Designing a nanobody against shikimate kinase

The target is shikimate kinase from an unclassified member of the Pelagibacteraceae, an enzyme that phosphorylates shikimate on the route to aromatic amino acids. The site is mostly helical, with contributions from nearby loops, and the binder is a nanobody of 118 residues.

Target sequence: MNKDKERICLIGMPGSGKSTIGKQLSDKLKYSFFDTDEEIEKKEKTKIKDIFLKKGEDYFRSVETDIFNDLMNKNKIVISTGGGLIIKNLKQLKLSFNIYLYCDLDILTQRASRNNLRPLLNKDTSLQMKNLFNERKEIYKSAADITINATDNPKSTINEIIKEISNDN

Starting binder: QVQLVESGGGLVQAGGSLRLSCVVSGSISSDNVMGWYRQAPGKQRELVAAIATNGDTYYVDSVKGRFTISKDNAKKTVYLQMNSLKPEDTADYFCNLNLDIRGEGSVWGQGTQVTVSS

Backbone model:
């Protein structure tokens, strides 16, 4: 039985291209685009790292859940989810069509390193990504309605998503 | 797999001191924010103190001036020195290691009990 596609969530590891793919997908579908990490920073008027330092992880996860719940009241949206959102929001993810963007771990590590604001603090990025992947890979697979290989360029990934969405009966 | 092992809890009289230790074991050796949290019976877990890799610290108001967070990178250990303990400091204390990728994940210890008697 196919879910409607009024709310499309991109899930996956950091560096899998969720925001890039999500924005381009939303343009193709004429949907609104949201990135949950950006929405959290807008609401809190600070960076996620500082939320963890001054308010802690439990507070961050509560704000993340509140943002996600608000988005689930909208239609015709594409959502780029923070990689950890899935842990506390599996139930709410049933309200959306979920696309797991799979990407080779080496490529994920390269992308995560480019986004680091403190390069010297990122020396063990590949080890952190491996640990995170091992922690989350089964959860992503269980939540996904479809899985798309996002190792290649965004255009190829978008074309495959559109093909899969159009063929999903 | 990364594990956090807390130690140093126990029973202490009001006005006393304890030093909690959190040893990071396993193959991962870096973090973005490390912290101590506590949970009293029937209450939500709360942040007590945190330390970032650049040395910035945070303390909840109720422990400022009494508690000191510190770390020893060579030993992969985070400490919480707790002085002038009060009965309201009674709780399970948990160490947290925030992974370095925009808060994408964390590791929690199993906790160590601190009981402060009057």
């Amino acid at each position: 039985m196919n879910k409607d596609k009024e709310r499309i969530c991109l899930i996956g590891m950091p560096g899998s291209g969720k925001s890039t793919i999500g924005k381009q997908l939303s343009d193709k579908l004429k949907y609104s685009f949201f990135d949950t990490d950006e929405e959290i920073e807008k609401k809190e008027k600070t960076k996620i790292k500082d939320i963890f330092l001054k308010k802690g992880e439990d507070y961050f996860r509560s704000v993340e859940t509140d943002i996600f719940n608000d988005l689930m009241n909208k239609n015709k949206i594409v959502i780029s989810t923070g990689g950890g959102l899935i842990i506390k929001n599996l139930k709410q993810l049933k309200l959306s069509f979920n696309i797991y963007l799979y990407c080779d771990l080496d490529i994920l590590t390269q992308r995560a390193s480019r986004n680091n604001l403190r390069p010297l603090l990122n020396k063990d990025t590949s080890l952190q990504m491996k640990n995170l992947f091992n922690e989350r890979k089964e959860i992503y697979k269980s939540a996904a309605d479809i899985t798309i290989n996002a190792t290649d360029n965004p255009k190829s990934t978008i074309n495959e998503i559109i093909k899969e969405i159009s063929n999903d009966n | 797999q990364v594990q956090l092992v807390e130690s140093g809890g126990g029973l202490v009289q009001a006005g006393g001191s304890l030093r909690l230790s959190c040893v990071v074991s396993g193959s991962i050796s870096s973090d973005n924010v490390m912290g101590w949290y506590r949970q009293a019976p029937g209450k939500q877990r709360e942040l007590v103190a945190a330390i970032a890799t650049n040395g910035d610290t945070y303390y909840v108001d109720s422990v400022k001036g009494r508690f000191t967070i510190s770390k020893d990178n060579a030993k992969k250990t985070v400490y919480l020195q707790m002085n002038s303990l009060k009965p309201e400091d009674t709780a399970d204390y948990f160490c947290n290691l925030n992974l370095d990728i925009r808060g994408e994940g964390s590791v929690w210890g199993q906790g160590t009990q601190v009981t402060v008697s009057s």

Residues are numbered sequentially along each chain, not by an antibody scheme. All structures and effects on binding described here are computed, not measured in a laboratory.

At the start, the binder's Val33, Ala50 and Tyr58 gather around target Leu53, while its framework meets target Lys55 to Asp58. The binder's CDR3 hydrogen bonds to target Glu57 and reaches across to Pro14 and Arg136. Each design modifies the current lead, initially this starting binder, and is compared with it.

Following p.Gly105Asp in CDR3, the complex is predicted to be much less stable. The glycine only grazes target Arg61, Leu132 and Arg136, and the variant has no reliable pose. Nearby arginines might seem to invite an acid, but this spot may accommodate a charge poorly. The change is dropped.

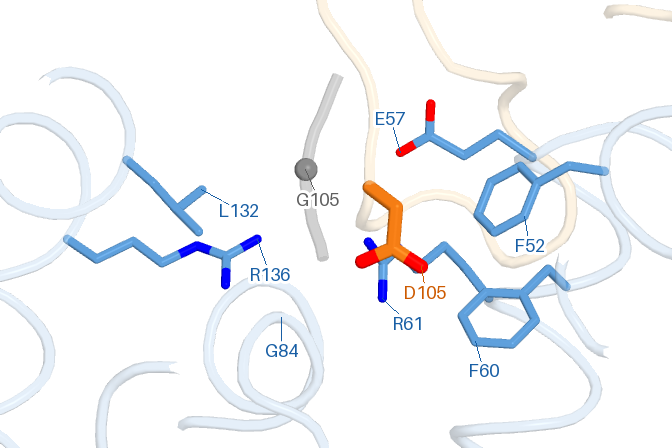
p.Gly105Asp overlaid on the earlier pose near target Arg61, Leu132 and Arg136, with the old side chain gray, the new one orange and target residues blue. Here and below, any dashes link polar atoms that lie close in one sampled model; the discussion ignores those that don't recur across predictions.

Introduced into CDR3, p.Asn98Asp gives a predicted affinity that is severely compromised. The asparagine rests against target Phe52, whereas the aspartate variant cannot be placed with confidence. The two side chains have nearly the same shape, so the likely problem is a negative charge beside an aromatic ring and near target Glu57. Asn98 stays.

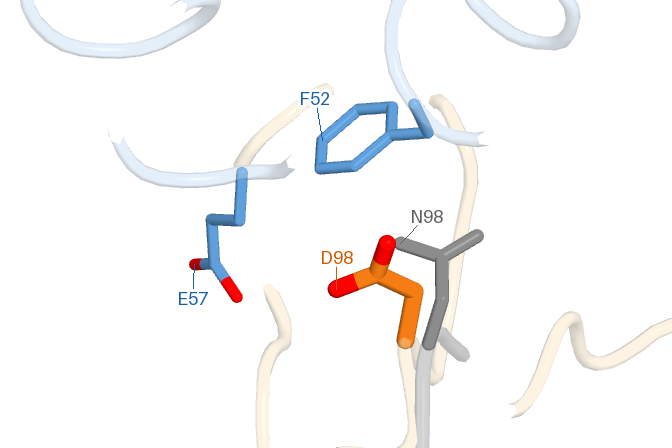
p.Asn98Asp overlaid on the earlier pose, with target Phe52 and Glu57.

The p.Ser106Asn variant loses much of its predicted affinity. This CDR3 serine hydrogen bonds to target Glu57, and no dependable complex emerges without it. Asparagine can also donate hydrogen bonds, which suggests that the size and reach of the donor matter. The serine is retained.

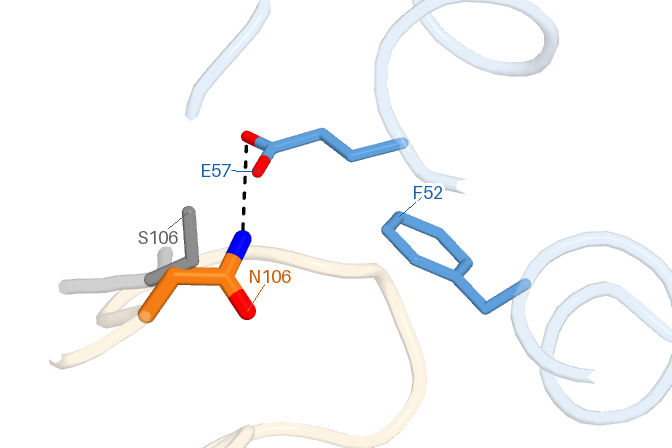
p.Ser106Asn beside target Phe52 and Glu57.

Carrying p.Val33Thr + p.Ile51Leu + p.Glu104Asn + p.Ser106Lys, the nanobody is probably a far weaker binder than the current lead. In the lead, Val33 of CDR1 lies against target Phe52 and Leu53, Ile51 of CDR2 skims Leu53, and Glu104 of CDR3 forms a salt bridge with target Arg136. The variant's pose is uncertain. Losing the Ser106 hydrogen bond is a plausible cause, but the four changes cannot be separated, and none is kept.

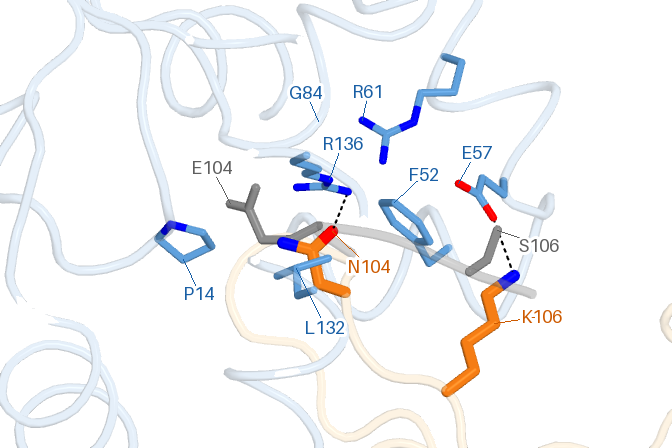
p.Glu104Asn and p.Ser106Lys among target Pro14, Phe52, Glu57 and Arg136.

Following p.Glu104Leu, the modelled complex is about equally stable. Leucine gives up the salt bridge to target Arg136 and hydrogen bonds to the backbone of Gly83 and Gly84, but it also removes a charge close to target Asp37. It keeps the packing on target Pro14 and Gly83 and the backbone hydrogen bond to Arg136, and adds packing on Leu132 and Arg136. These gains and losses appear to cancel, so the salt bridge seems replaceable. The lead is unchanged.

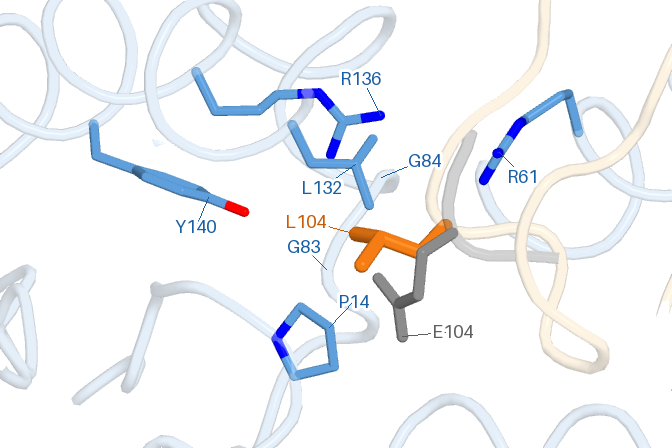
p.Glu104Leu with target Pro14, Gly83, Leu132 and Arg136.

Introduced together, p.Ile28Val + p.Asp31Gly + p.Tyr58Phe + p.Asn96Pro give an expected affinity that is badly compromised, with no trustworthy pose. The binder's Ile28 and Asp31 in CDR1 contribute little contact, while Tyr58 in CDR2 packs against target Leu53 and Lys54. Proline removes the hydrogen bond from Asn96 to target Glu57 and could distort the base of CDR3, although it is not tested alone. The set is discarded.

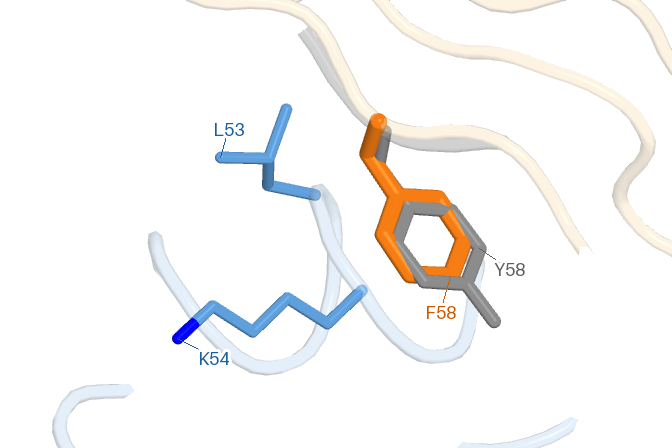
p.Tyr58Phe overlaid on the earlier pose, with target Leu53 and Lys54.

The p.Glu104Tyr variant gains predicted affinity. The glutamate's polar contacts disappear, as does its repulsion with target Asp37, and the ring settles against target Pro14, Met129 and Leu132. Elsewhere in CDR3, Ile101 picks up contacts with target Ile48 and Lys49. Since leucine only breaks even, the larger aromatic side chain may cover this nonpolar patch better or seat the loop more favorably. This design becomes the current lead.

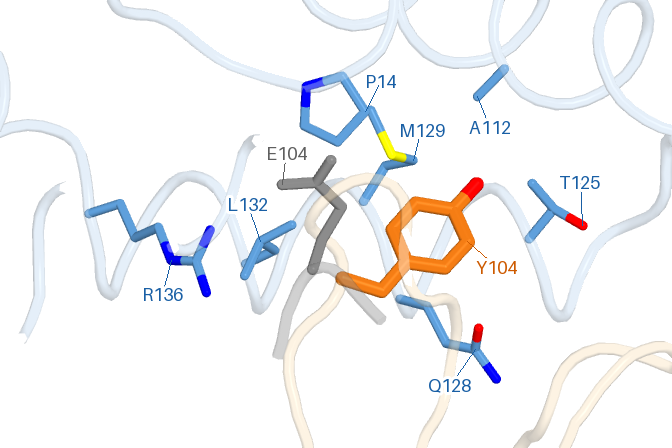
p.Glu104Tyr with target Pro14, Met129, Leu132 and Arg136.

Carrying p.Ser30Asp + p.Val33Leu + p.Tyr58Leu + p.Arg102Tyr, the nanobody is expected to bind far more weakly than the current lead. Its Ser30 and Arg102 make only glancing contacts, with target Leu120 and Gly83 respectively, but Val33 and Tyr58 both press on target Leu53. Reshaping both could spoil that fit, though there is no credible pose to show it. These changes are set aside.

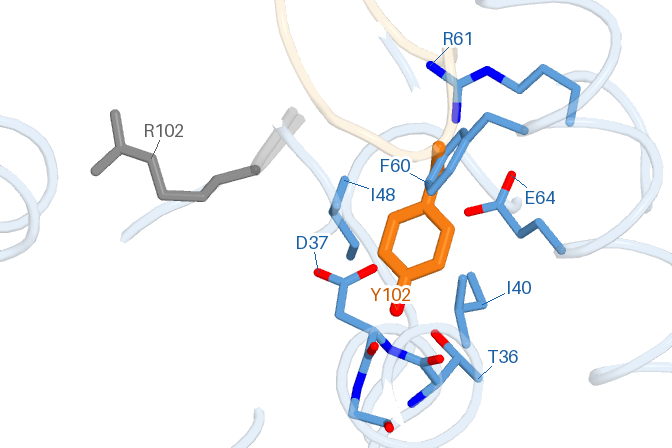
p.Arg102Tyr overlaid on the earlier pose near target Asp37, Ile48 and Arg61.

Following p.Ala50Leu + p.Gly105Lys, the computed complex is much less stable and has no well-defined arrangement. Ala50 in CDR2 already touches target Leu53, so leucine may be too bulky, while the new lysine would bring a positive charge near target Arg136. Either could be responsible, and neither is carried forward.

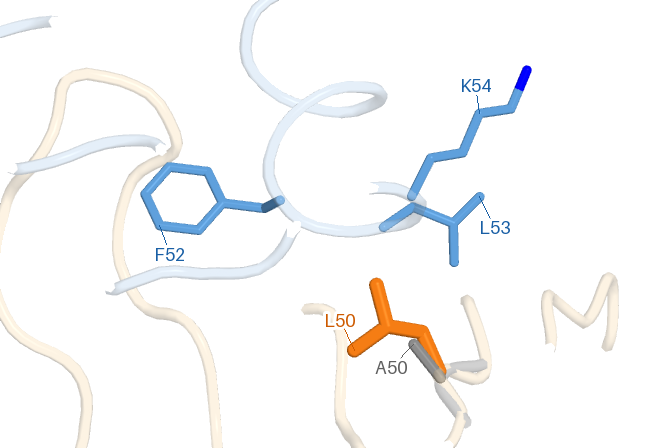
p.Ala50Leu overlaid on the earlier pose, with target Phe52, Leu53 and Lys54.

Introduced into the binder, p.Ser29Phe + p.Tyr104Phe give a predicted affinity that is compromised. In CDR1, position 29 trades a backbone hydrogen bond to target Gln128 for packing on the same residue. Phe104 still meets target Pro14 and Leu132 and makes a backbone hydrogen bond to Arg136, but loses Met129. The tyrosine hydroxyl may matter, yet the CDR1 change could equally explain the loss. The lead keeps Ser29 and Tyr104.

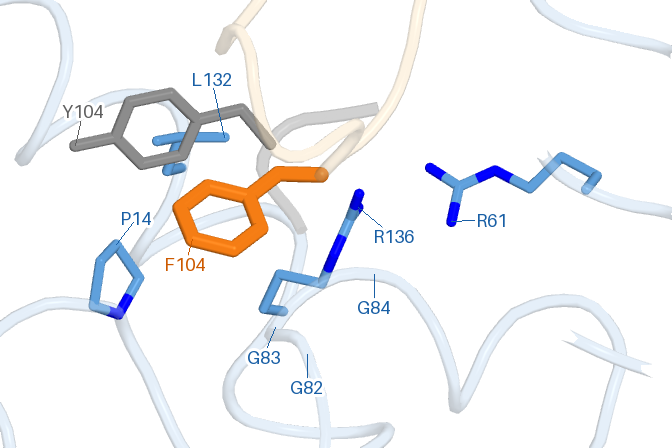
p.Tyr104Phe near target Pro14, Leu132 and Arg136, with the old binder overlaid on the new pose.

The p.Ser106Ala variant suffers a large loss of predicted affinity, and its placement becomes unreliable. Alanine removes only the hydroxyl that bonds to target Glu57, so crowding is an unlikely explanation. Together with the asparagine result, this points to a need for a small hydrogen bond donor. Ser106 again stays.

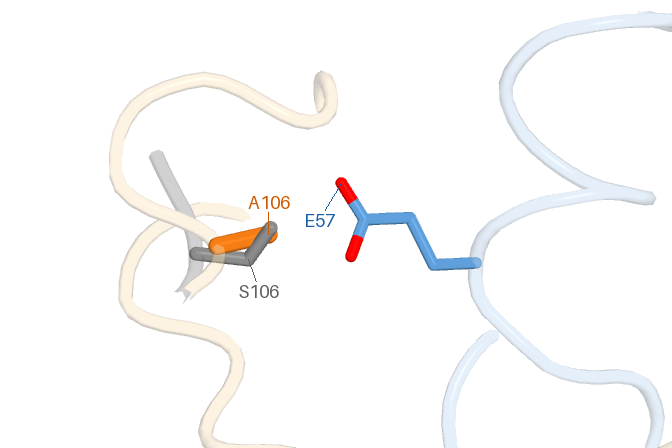
p.Ser106Ala overlaid on the earlier pose, with target Glu57.

Carrying p.Asn98Arg, the nanobody is probably a weaker binder than the current lead. Arginine still lies against target Phe52, but the pose shifts. Framework Leu47 gains contact with target Gly56, while the binder's Ser27 and Ile101 lose their packing on target Asp124 and Ile48. With both aspartate and arginine faring worse, the position seems to suit a compact, neutral residue, and asparagine is retained.

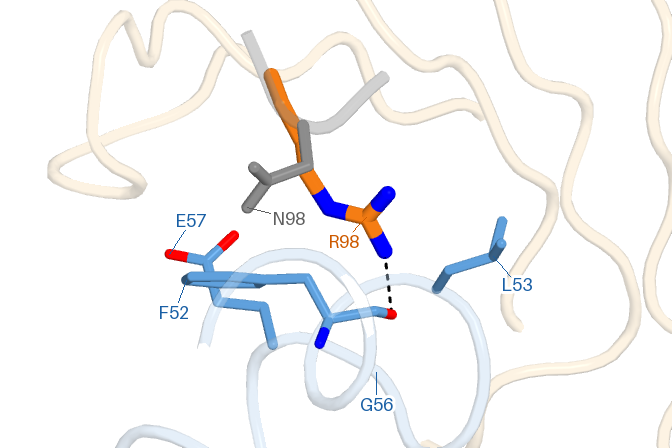
p.Asn98Arg with target Phe52, Leu53, Gly56 and Glu57.

Following p.Tyr58His + p.Gly103Tyr, the complex is predicted to be more stable. Histidine preserves the CDR2 packing on target Leu53 and Lys54 and adds a hydrogen bond to the Lys54 backbone. In CDR3, position 103 exchanges the glycine's backbone hydrogen bond to target Arg136 for ring packing on Pro14, a natural partner for aromatics. Either change may supply the gain, and both enter the current lead.

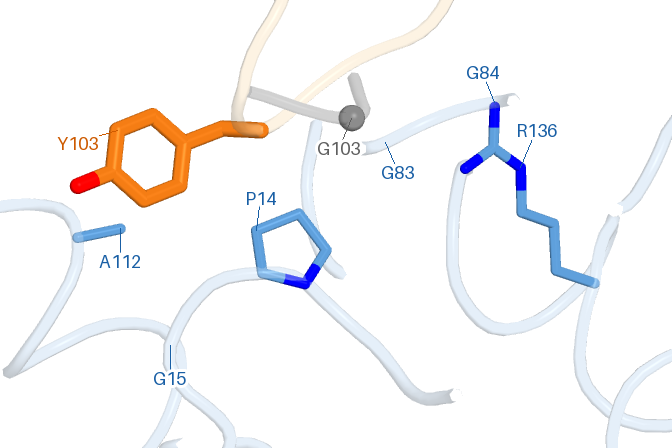
p.Gly103Tyr with target Pro14, Gly83, Ala112 and Arg136.

Introduced as a group, p.Val33Thr + p.Ala50Arg + p.Ile51Asn + p.Ile101Met give a modelled affinity that is heavily compromised, and no convincing pose. In the lead, Val33 touches target Lys49, Phe52 and Leu53, Ala50 and more lightly Ile51 meet Leu53, and Ile101 rests on target Ile48. Adding polarity and bulk around the target leucine probably disrupts a snug nonpolar contact, though no single change can be blamed. All four are dropped.

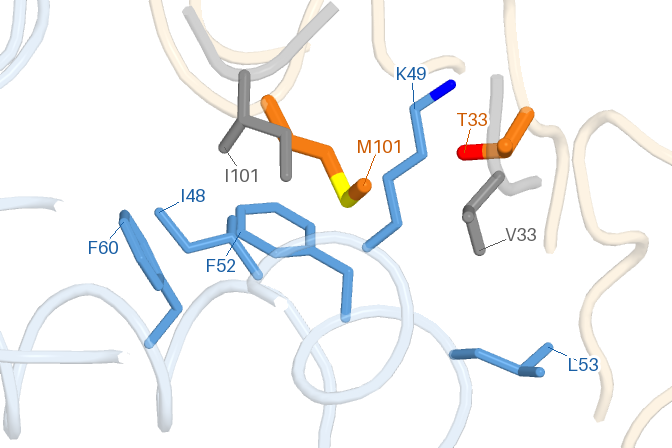
p.Ile101Met and p.Val33Thr near target Ile48, Lys49, Phe52 and Leu53.

The p.Asp56Glu + p.Asp100Leu + p.Arg102Pro + p.Gly105Phe variant gains predicted affinity. In CDR2, Asp56 only brushes target Leu53, whereas the longer glutamate packs on it and forms a salt bridge with target Lys49, despite approaching the like-charged Asp50. Three CDR3 positions with little or no previous contact now engage: Leu100 with target Lys49, Pro102 with Pro14, and Phe105 with Glu135. Position 105 can therefore hold a large side chain, at least in this setting.

Elsewhere, the binder's Ser30 and Asn98 gain hydrogen bonds to target Gln128 and Glu57 respectively, while its Asp31 loses a salt bridge to Lys49. The benefit belongs to the four changes as a group, and all are kept.

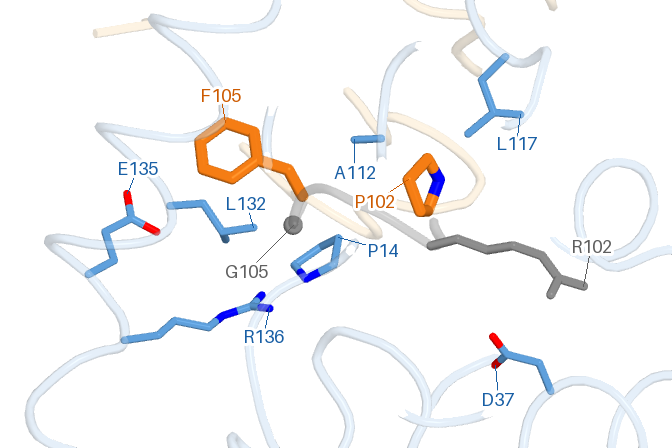
p.Arg102Pro and p.Gly105Phe with target Pro14, Leu132, Glu135 and Arg136.

This last design is the best overall. It is predicted to bind far better than the starting nanobody, although its modelled interface is only moderately confident. It carries p.Asp56Glu + p.Tyr58His + p.Asp100Leu + p.Arg102Pro + p.Gly103Tyr + p.Glu104Tyr + p.Gly105Phe.

Final binder: QVQLVESGGGLVQAGGSLRLSCVVSGSISSDNVMGWYRQAPGKQRELVAAIATNGETHYVDSVKGRFTISKDNAKKTVYLQMNSLKPEDTADYFCNLNLLIPYYFSVWGQGTQVTVSS

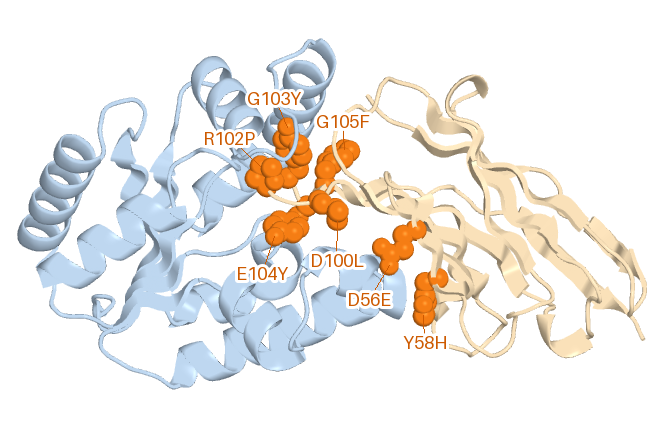
The final complex, with the target pale blue, the binder pale orange and side chains that differ from the start as orange spheres.

The predictions favor a binder that surrounds target Glu57 with neutral hydrogen bond donors: Asn96, Asn98, framework Trp108 and especially the small Ser106. Target Phe52 and Leu53 appear to want close packing from compact Val33 and Ala50, with a ring at binder position 58. Charge is accommodated where it has a partner, as with binder Arg45 against target Asp58 and binder Glu56 against target Lys49.

Along CDR3 positions 100 to 105, the predictions favor nonpolar and aromatic side chains, with tyrosine at 104 the one gain traced to a single change. Their partners are not fixed: in the final model, binder Tyr103 lies on target Ala112 and Met129, while Tyr104 hydrogen bonds to target Asp37 and packs on Phe52, Gly82 and Gly83. The models argue against replacing binder Ser106, against charge at positions 98 and 105, and, more tentatively, against added bulk or polarity at positions 33 and 50.